# Designing a nanobody against a clostridial HPr domain-containing protein

The surface this nanobody covers on its target, an HPr domain-containing protein from Clostridia, consists of helical stretches rich in isoleucine, bordered by more polar loops. All structures and binding outcomes here are computational predictions, and none comes from an assay.

Target sequence: MEHKFITFQNTQQIIQFVNMVNKLDFDVDAKYGSRVVDAKSILGVISLASYKTIEVIFHSDADCNPQINKIFDLAS

Starting nanobody: QVQLQESGGGLVQAGGSLRLSCAASGSKVRMLVVDWDRQAPGKQRELVATIFPPGGSRYADSVKGRFTISRDNAKNTVYLQMNSLKPEDTAVYYCNALIVNPDGRIVMYWGQGTQVTVSS

Co-folded model of the target and the binder:
Amino acid sequence: MEHKFITFQNTQQIIQFVNMVNKLDFDVDAKYGSRVVDAKSILGVISLASYKTIEVIFHSDADCNPQINKIFDLAS
Amino acid sequence: QVQLQESGGGLVQAGGSLRLSCAASGSKVRMLVVDWDRQAPGKQRELVATIFPPGGSRYADSVKGRFTISRDNAKNTVYLQMNSLKPEDTAVYYCNALIVNPDGRIVMYWGQGTQVTVSS
């Protein structure tokens, strides 16, 4: 299980993030405080997108996943 | 079918104000996240401001304190209030939005732009 943090700057970053997460074979959550949403849901992610530091939780057995790193390179 | 249209641009003296509008056309559509970008002649396009559904907003450092993004959900319109305008704000201003279509799909749309010219 990997934990990453993201700040969405604009509309394009939001849709790119959700599209890339949807290609993953495992569950992904986005979290802010007590709020947890499915990161594969565009509406779920939009509901948190205004917050500055959003935790992203990748429910994968692998420690390093090139796809996860690629997502954060594009979003950061 | 669904279109974004910017309006409210024009010529204004330095120190003046303008309010830009970005309206979504189309039956039963709803704007979610909306950006304002701008592009000056010979320069790269830059992000100006973003508004999110609960009403949160972000601004480029170059416009903080001078520009305010807001929304009117009843009119399906987002505004950019631009105060204390400088010649450096001269650009074509574009809105981009994530919009919920009547079928429930969320799609990104781009406006065609409105010219803002700030004279010294």
């Amino acid at each position: 299980m990997e934990h990453k943090f993201i700040t969405f700057q604009n509309t394009q970053q939001i849709i790119q993030f959700v599209n890339m997460v949807n290609k993953l074979d495992f569950d992904v959550d986005a979290k802010y405080g007590s709020r947890v949403v499915d990161a594969k849901s565009i509406l779920g992610v939009i509901s948190l997108a205004s917050y500055k530091t959003i935790e992203v939780i990748f429910h994968s057995d692998a420690d390093c996943n090139p796809q996860i790193n690629k997502i954060f390179d594009l979003a950061s | 079918q669904v279109q974004l249209q910017e309006s409210g641009g024009g010529l204004v003296q330095a120190g003046g104000s303008l309010r830009l509008s970005c309206a979504a056309s189309g039956s039963k559509v709803r704007m979610l996240v909306v950006d304002w970008d701008r592009q000056a002649p010979g320069k790269q396009r830059e992000l100006v401001a973003t508004i999110f559904p609960p009403g949160g907003s972000r601004y480029a450092d170059s416009v903080k304190g001078r520009f305010t993004i807001s929304r009117d959900n009843a009119k399906n319109t987002v505004y950019l209030q631009m105060n204390s305008l400088k010649p450096e704000d001269t650009a074509v201003y574009y809105c981009n939005a994530l919009i919920v279509n009547p079928d429930g799909r969320i799609v990104m749309y781009w406006g065609q732009g409105t010219q803002v010219t700030v004279s010294s």

Residues are numbered sequentially along each chain, without an antibody scheme, and every change is in the binder. At the start, CDR1 lies against target N10, T11, I14 and I46. CDR2 meets target I46 and the stretches F8–Q9 and A49–Y51, while CDR3 covers target T11, Q12, I14, I15, I42 and L43.

1. Binder D35 rests on target N10 and T11, hydrogen-bonding to both the backbone and side chain of T11. Binder R58 hydrogen-bonds to the backbone of target F8, S50 and Y51. Would D35H/R58K be a stronger or a weaker candidate for binding? Far weaker, by prediction. No reliable binding pose emerges. Histidine may be unable to reproduce the aspartate's hydrogen bonds, but the effects of the two changes cannot be separated.

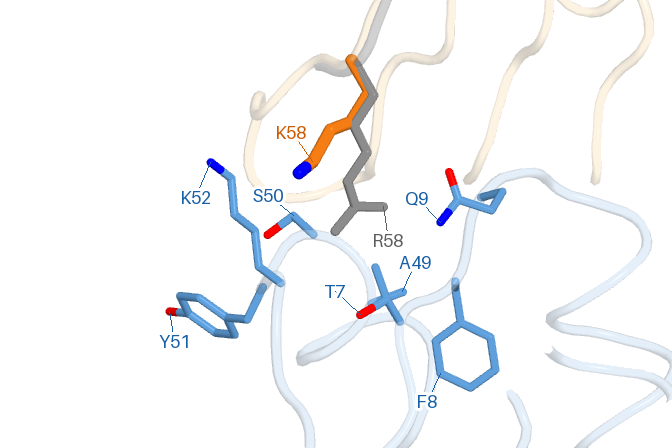
R58K is overlaid on the earlier pose near target F8, S50 and Y51, with the old side chain gray, the new one orange and target residues blue. Only one of the repeated predictions is pictured each time, with dashes for its possible hydrogen bonds; the text goes by what most predictions agree on, which may be fewer bonds.

2. Binder V34 only grazes target T11, R58 bonds to the target's loop backbone, and I106 lies against target I42 and L43. What is the net effect of V34H/R58M/I106Y on binding? A large predicted loss. The complex cannot be modelled with confidence, so no contacts reveal which change is responsible.

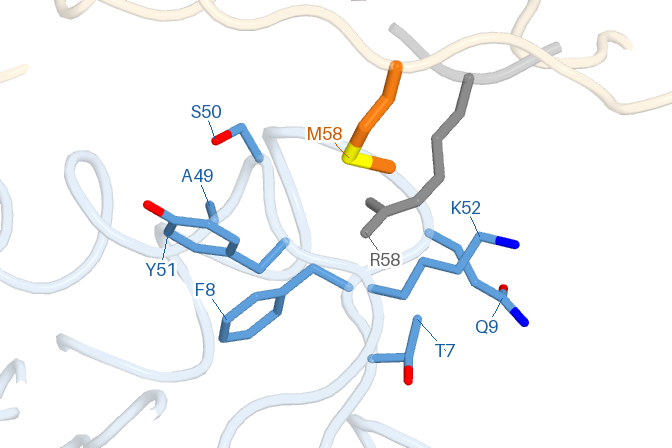
R58M is shown with target F8, Q9, S50 and Y51.

3. Binder P54 and S57 make no lasting contact, and G56 just brushes target S50. Is it correct to say that P54D/G56K/S57A outperforms the running best? Yes, it is predicted to bind better, and it becomes the running best. D54 hydrogen-bonds to target S50 and K56 leans on the same serine, while A57 stays off the target. Engaging this polar rim probably helps, although the changes arrive together.

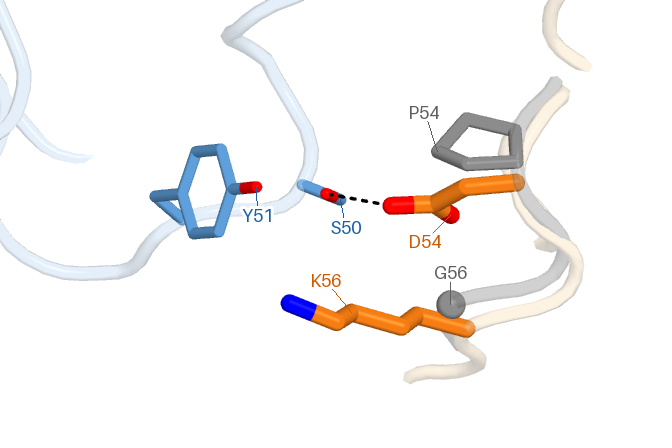
G56K and P54D are shown beside target S50 and Y51.

4. Binder P53 sits against target I46. Is the P53Y design a poorer binder than the running best? Yes, it is computed to be poorer. Despite its size, tyrosine hardly reaches target I46. Proline's compact ring probably fits the isoleucine better and may also help shape CDR2.

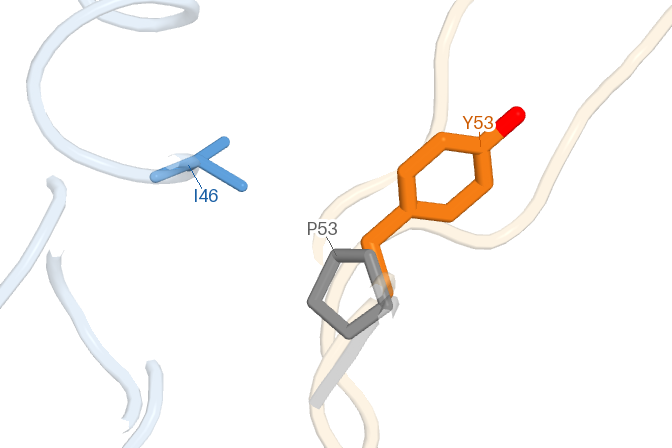
P53Y is shown with target I46.

5. Binder F52 lies on target A49 and S50. Would F52N make a stronger or a weaker candidate? A much weaker one, the prediction suggests. No dependable pose is found. A small polar amide probably cannot replace the broad nonpolar face that phenylalanine lays against the end of the helix.

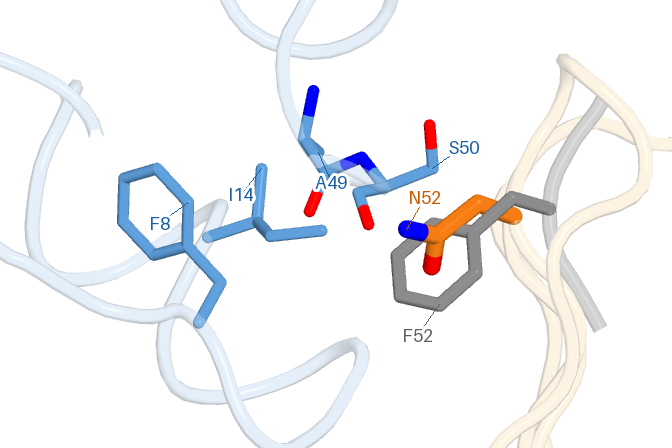
F52N is overlaid on the earlier pose near target F8, I14, A49 and S50.

6. Binder D35 hydrogen-bonds to target T11, F52 covers target A49 and S50, and M108 touches target T11 and Q12. What is the net effect of D35L/F52V/M108Y? A large loss in predicted binding. The binder finds no convincing placement. Losing the carboxylate and the phenyl ring is a plausible cause, though no single change can be blamed.

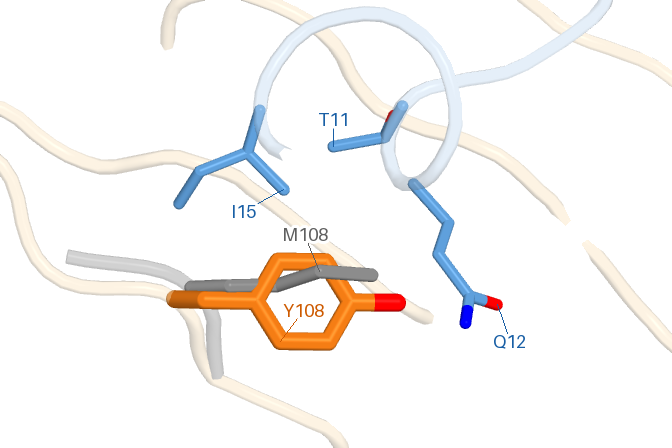
M108Y is overlaid on the earlier pose near target T11, Q12 and I15.

7. Binder D54 hydrogen-bonds to target S50. Does D54Y outperform the running best? No, it is predicted to underperform. Tyrosine makes no stable contact, and binder R58 also loses its bonds to the backbone of target S50 and Y51. The short aspartate therefore seems to help hold CDR2 against this loop.

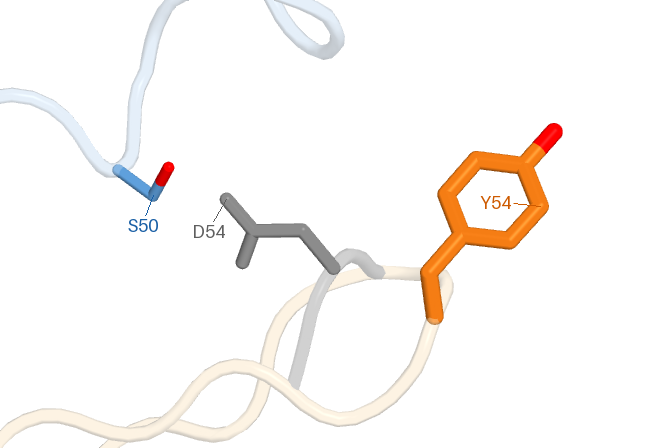
D54Y is shown beside target S50.

8. Binder A97 skims target T11, and I106 rests on target I42 and L43. Is the A97H/I106W design a poorer binder? Yes, far poorer by prediction. H97 has no lasting contact, and W106 meets target I15 and I42 but leaves L43, which binder L32 picks up. Binder V33 loses target I14, and D35 loses its packing on target N10 and T11. The added bulk may shift the binder out of its close fit.

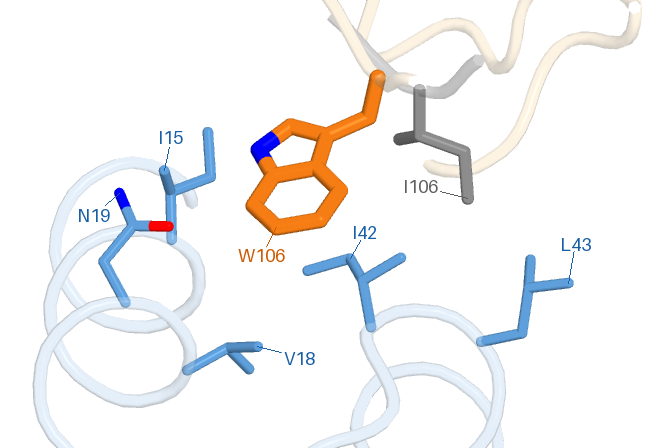
I106W is shown among target I15, V18, N19, I42 and L43.

9. Binder D35 bonds to target T11, T50 lightly touches target Q9 and N10, and I106 meets target I42 and L43. Would D35T/T50H/I106M bind more strongly or more weakly? Far more weakly, as modelled. No trustworthy pose results. Threonine may fail to reach the aspartate's partners, or histidine may crowd the loop, but both are conjectures.

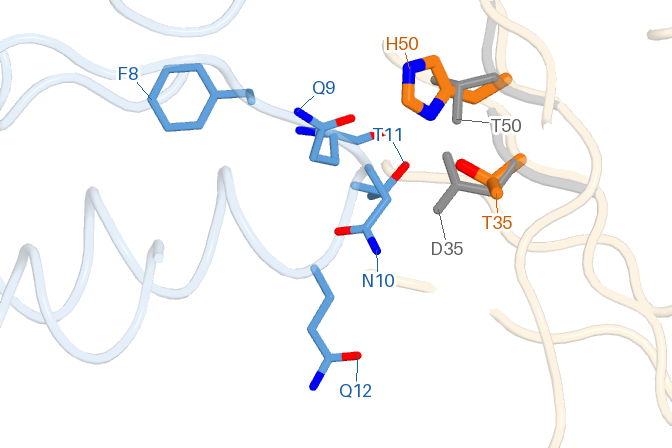
D35T and T50H are overlaid on the earlier pose near target Q9, N10 and T11.

10. Binder L98 lies against target T11 and I15. What net effect does L98P have? Essentially none on predicted binding, and the running best keeps leucine. Proline retains both contacts. Binder L32 gains target L43, while V33 loses target I14, D35 loses target N10, and R58 loses its backbone bond to target F8. A smaller nonpolar residue appears adequate here, despite these shifts.

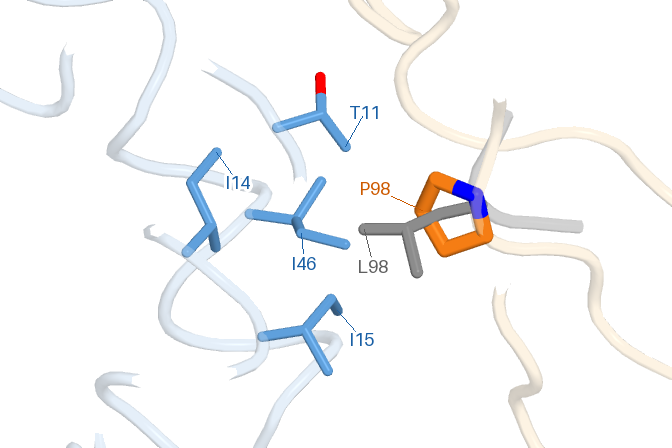
L98P is shown with target T11, I14, I15 and I46.

11. Binder M108 rests on target T11 and Q12. Is it correct to say that M108L outperforms the running best? Yes, predicted binding improves, and the change is carried forward. Leucine keeps both contacts and adds target I15, while binder L98 gains target I14. The branched side chain probably fits this partly hydrophobic helix face more snugly than flexible methionine.

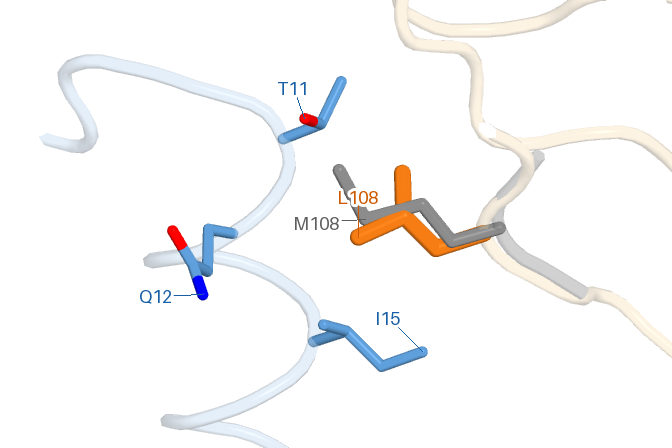
M108L is shown with target T11, Q12 and I15.

12. Binder L98 now contacts target T11, I14, I15 and I46, and I106 contacts target I42 and L43. Is the L98I/I106L design a poorer binder? Yes, it is predicted to be much poorer. No reliable pose is available to explain why. Both changes preserve size and hydrophobicity, so the position of the branch may matter at one site or both.

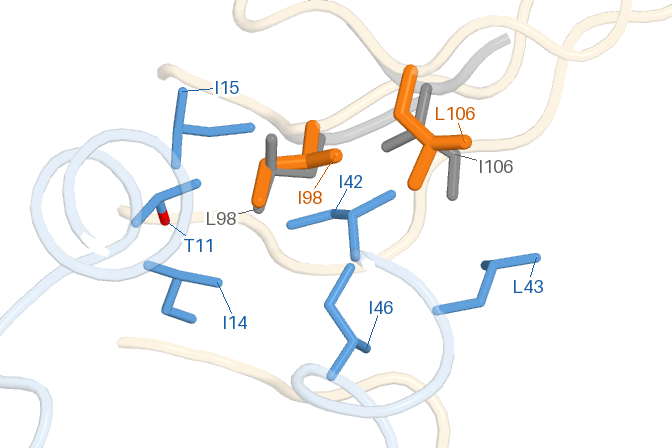
L98I and I106L are shown with target T11, I14, I15, I42, L43 and I46.

13. Binder V29 has no consistent contact with the target. Would V29I be a stronger or a weaker candidate? Neither; it is computed to be about equivalent and is not kept. Isoleucine also stays clear of the target, which probably explains the tolerance, although binder L98 loses its contact with target I46.

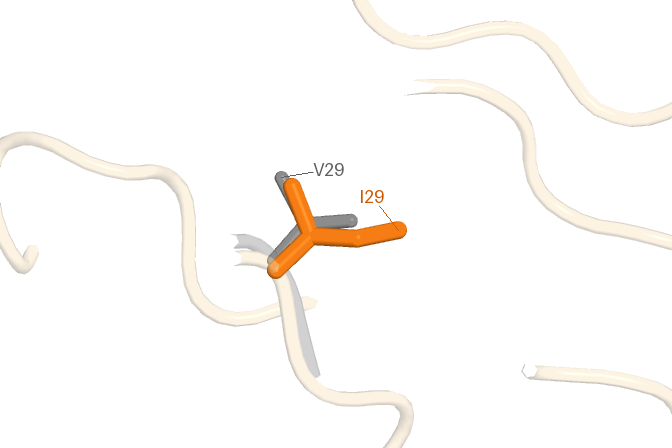
V29I is shown, with no target residue near enough to draw.

14. Binder R58 hydrogen-bonds to the backbone of target F8, S50 and Y51, and I106 sits on target I42 and L43. What is the net effect of R58N/I106V? A gain in predicted binding, and both changes join the running best. V106 keeps the same partners, while N58 only grazes target Q9. The contacts do not explain the gain, and neither change can claim it alone. The arginine's bonds are evidently dispensable in this design.

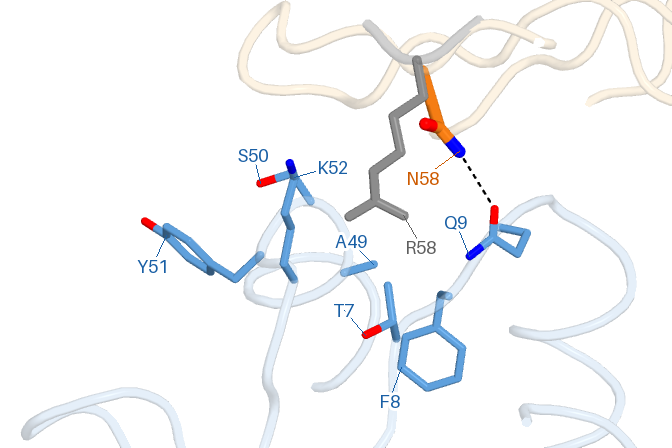
R58N is shown with target F8, Q9, S50 and Y51.

15. Binder F52 still covers target A49 and S50. Does F52W outperform the running best? No, its predicted binding falls far short. Tryptophan keeps those contacts and reaches target I14, and binder N96 gains a hydrogen bond to target T11. However, binder V33, D35 and L47 lose their packing on target I14, N10 and Q9, respectively. The larger ring seems to make room for itself at its neighbours' expense.

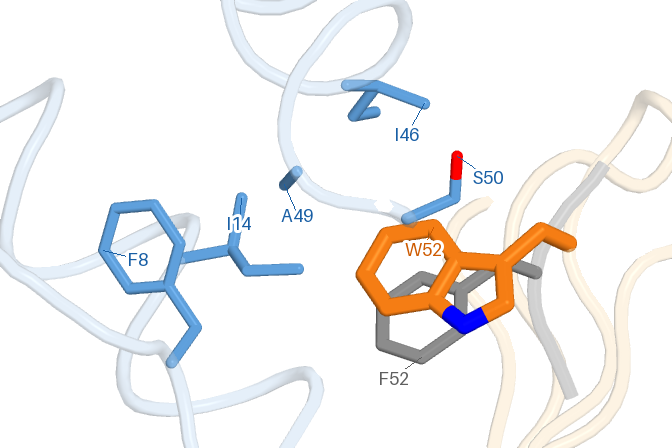
F52W is shown among target F8, I14, I46, A49 and S50.

16. Binder L108 touches target T11, Q12 and I15. Is the L108Y design a poorer binder? No, it is predicted to be on par, and leucine stays. Tyrosine lies on target T11 and I15 and hydrogen-bonds to Q12. Binder T50 gains packing on target N10, and N58 bonds to the backbone of target Q9, which binder L47 no longer touches. This site seems to have room for a ring that still covers the helix.

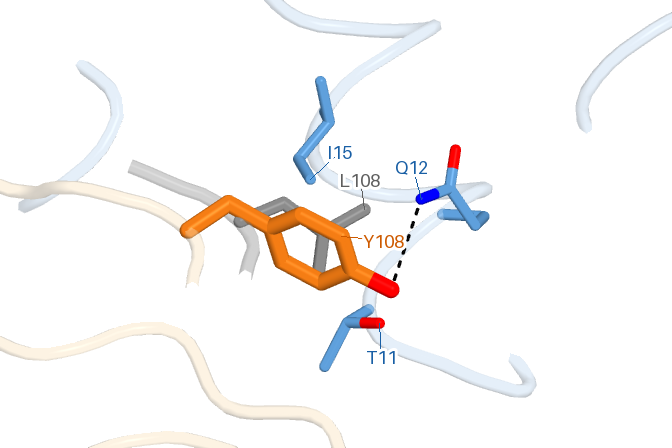
L108Y is shown with target T11, Q12 and I15.

17. Binder D35 bonds to target T11, and L98 nestles among target T11, I14, I15 and I46. Would D35R/L98E be a stronger or a weaker candidate? It is expected to be far weaker. No credible pose appears. Either change could be costly, since arginine's side chain cannot accept the aspartate's hydrogen bonds and glutamate would put a charge among isoleucines.

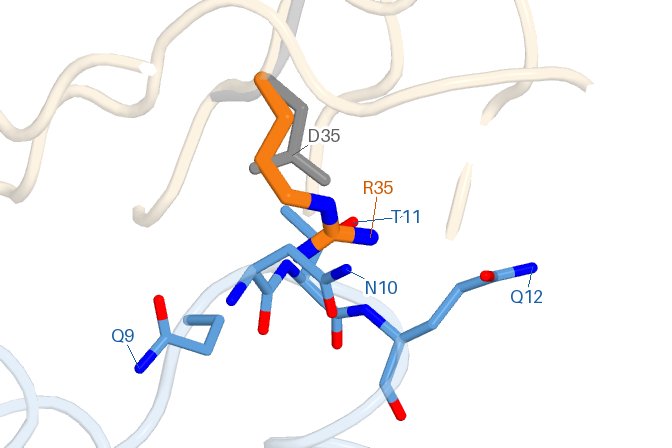
D35R is overlaid on the earlier pose near target Q9, N10, T11 and Q12.

18. Binder F52 lies on target A49 and S50, in a running best that has gained N58, V106 and L108 since design 5. What is the net effect of F52N now? Again a large predicted loss. The pose is once more unresolved, which suggests that the intervening gains cannot make up for the missing ring.

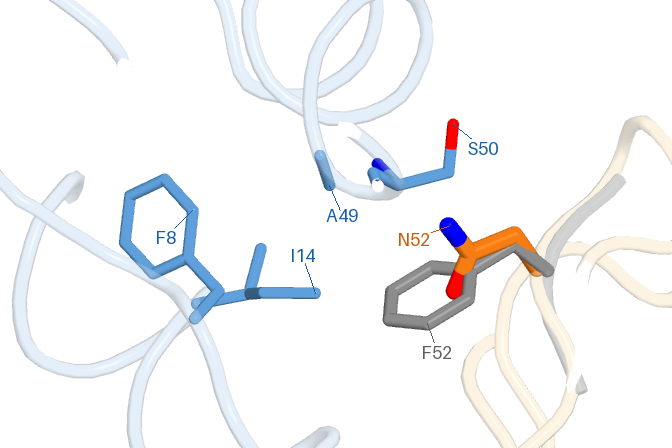
F52N is overlaid on the earlier pose beside target F8, I14, A49 and S50.

19. Binder D35 engages target N10 and T11, F52 covers target A49 and S50, and K56 leans on target S50. Is it correct to say that D35E/F52V/K56L outperforms the running best? No, it is predicted to bind far worse. It has no well-defined pose. Glutamate keeps the charge but may be too long, and valine may be too small, though neither is tested alone.

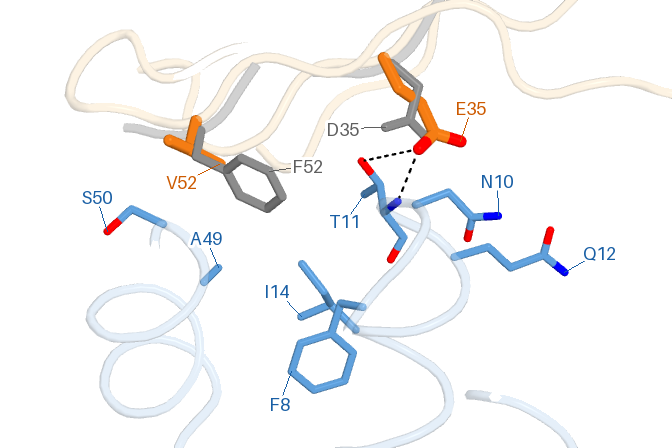
D35E and F52V are shown with target N10, T11, I14, A49 and S50.

The best design overall is design 14, which carries P54D/G56K/S57A/R58N/I106V/M108L. It is predicted to bind far better than the start, with a confidently modelled interface.

Final sequence: QVQLQESGGGLVQAGGSLRLSCAASGSKVRMLVVDWDRQAPGKQRELVATIFPDGKANYADSVKGRFTISRDNAKNTVYLQMNSLKPEDTAVYYCNALIVNPDGRVVLYWGQGTQVTVSS

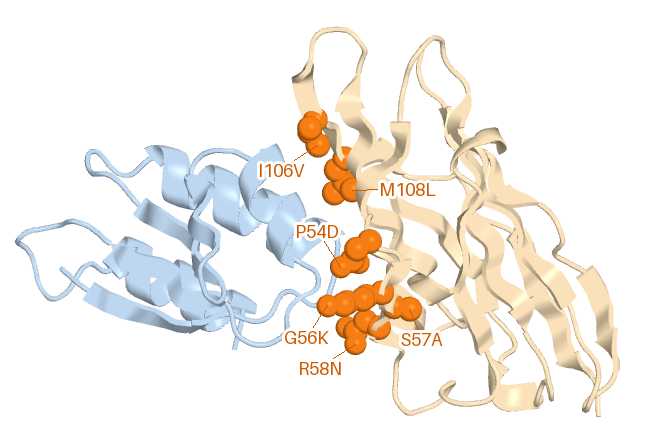
The whole final complex shows the target in pale blue and the binder in pale orange, with side chains that differ from the start as orange spheres.

The predictions favor moderately sized nonpolar side chains over the target's helices. Binder L32, V33 and P53 gather around target I46, L98 spans target T11, I14, I15 and I46, and V106 covers target I42 and L43. At binder position 108, leucine and tyrosine both reach target I15 and do about equally well. At binder position 52, phenylalanine is strongly favored over asparagine and tryptophan.

For polar contacts, the predictions favor short hydrogen-bond acceptors, with binder D54 at target S50 and binder D35 at target T11. Every design replacing D35 fares far worse, although each also carries other changes. Binder T50 bonds to the backbone of target Q9, while position 58 does not need arginine.

The predictions argue against tyrosine at binder positions 53 and 54, added bulk at 97 and 106 together, and the seemingly mild L98I/I106L pair. They favor side chains that leave their neighbours' fit intact, since a new contact or hydrogen bond does not by itself ensure better predicted binding.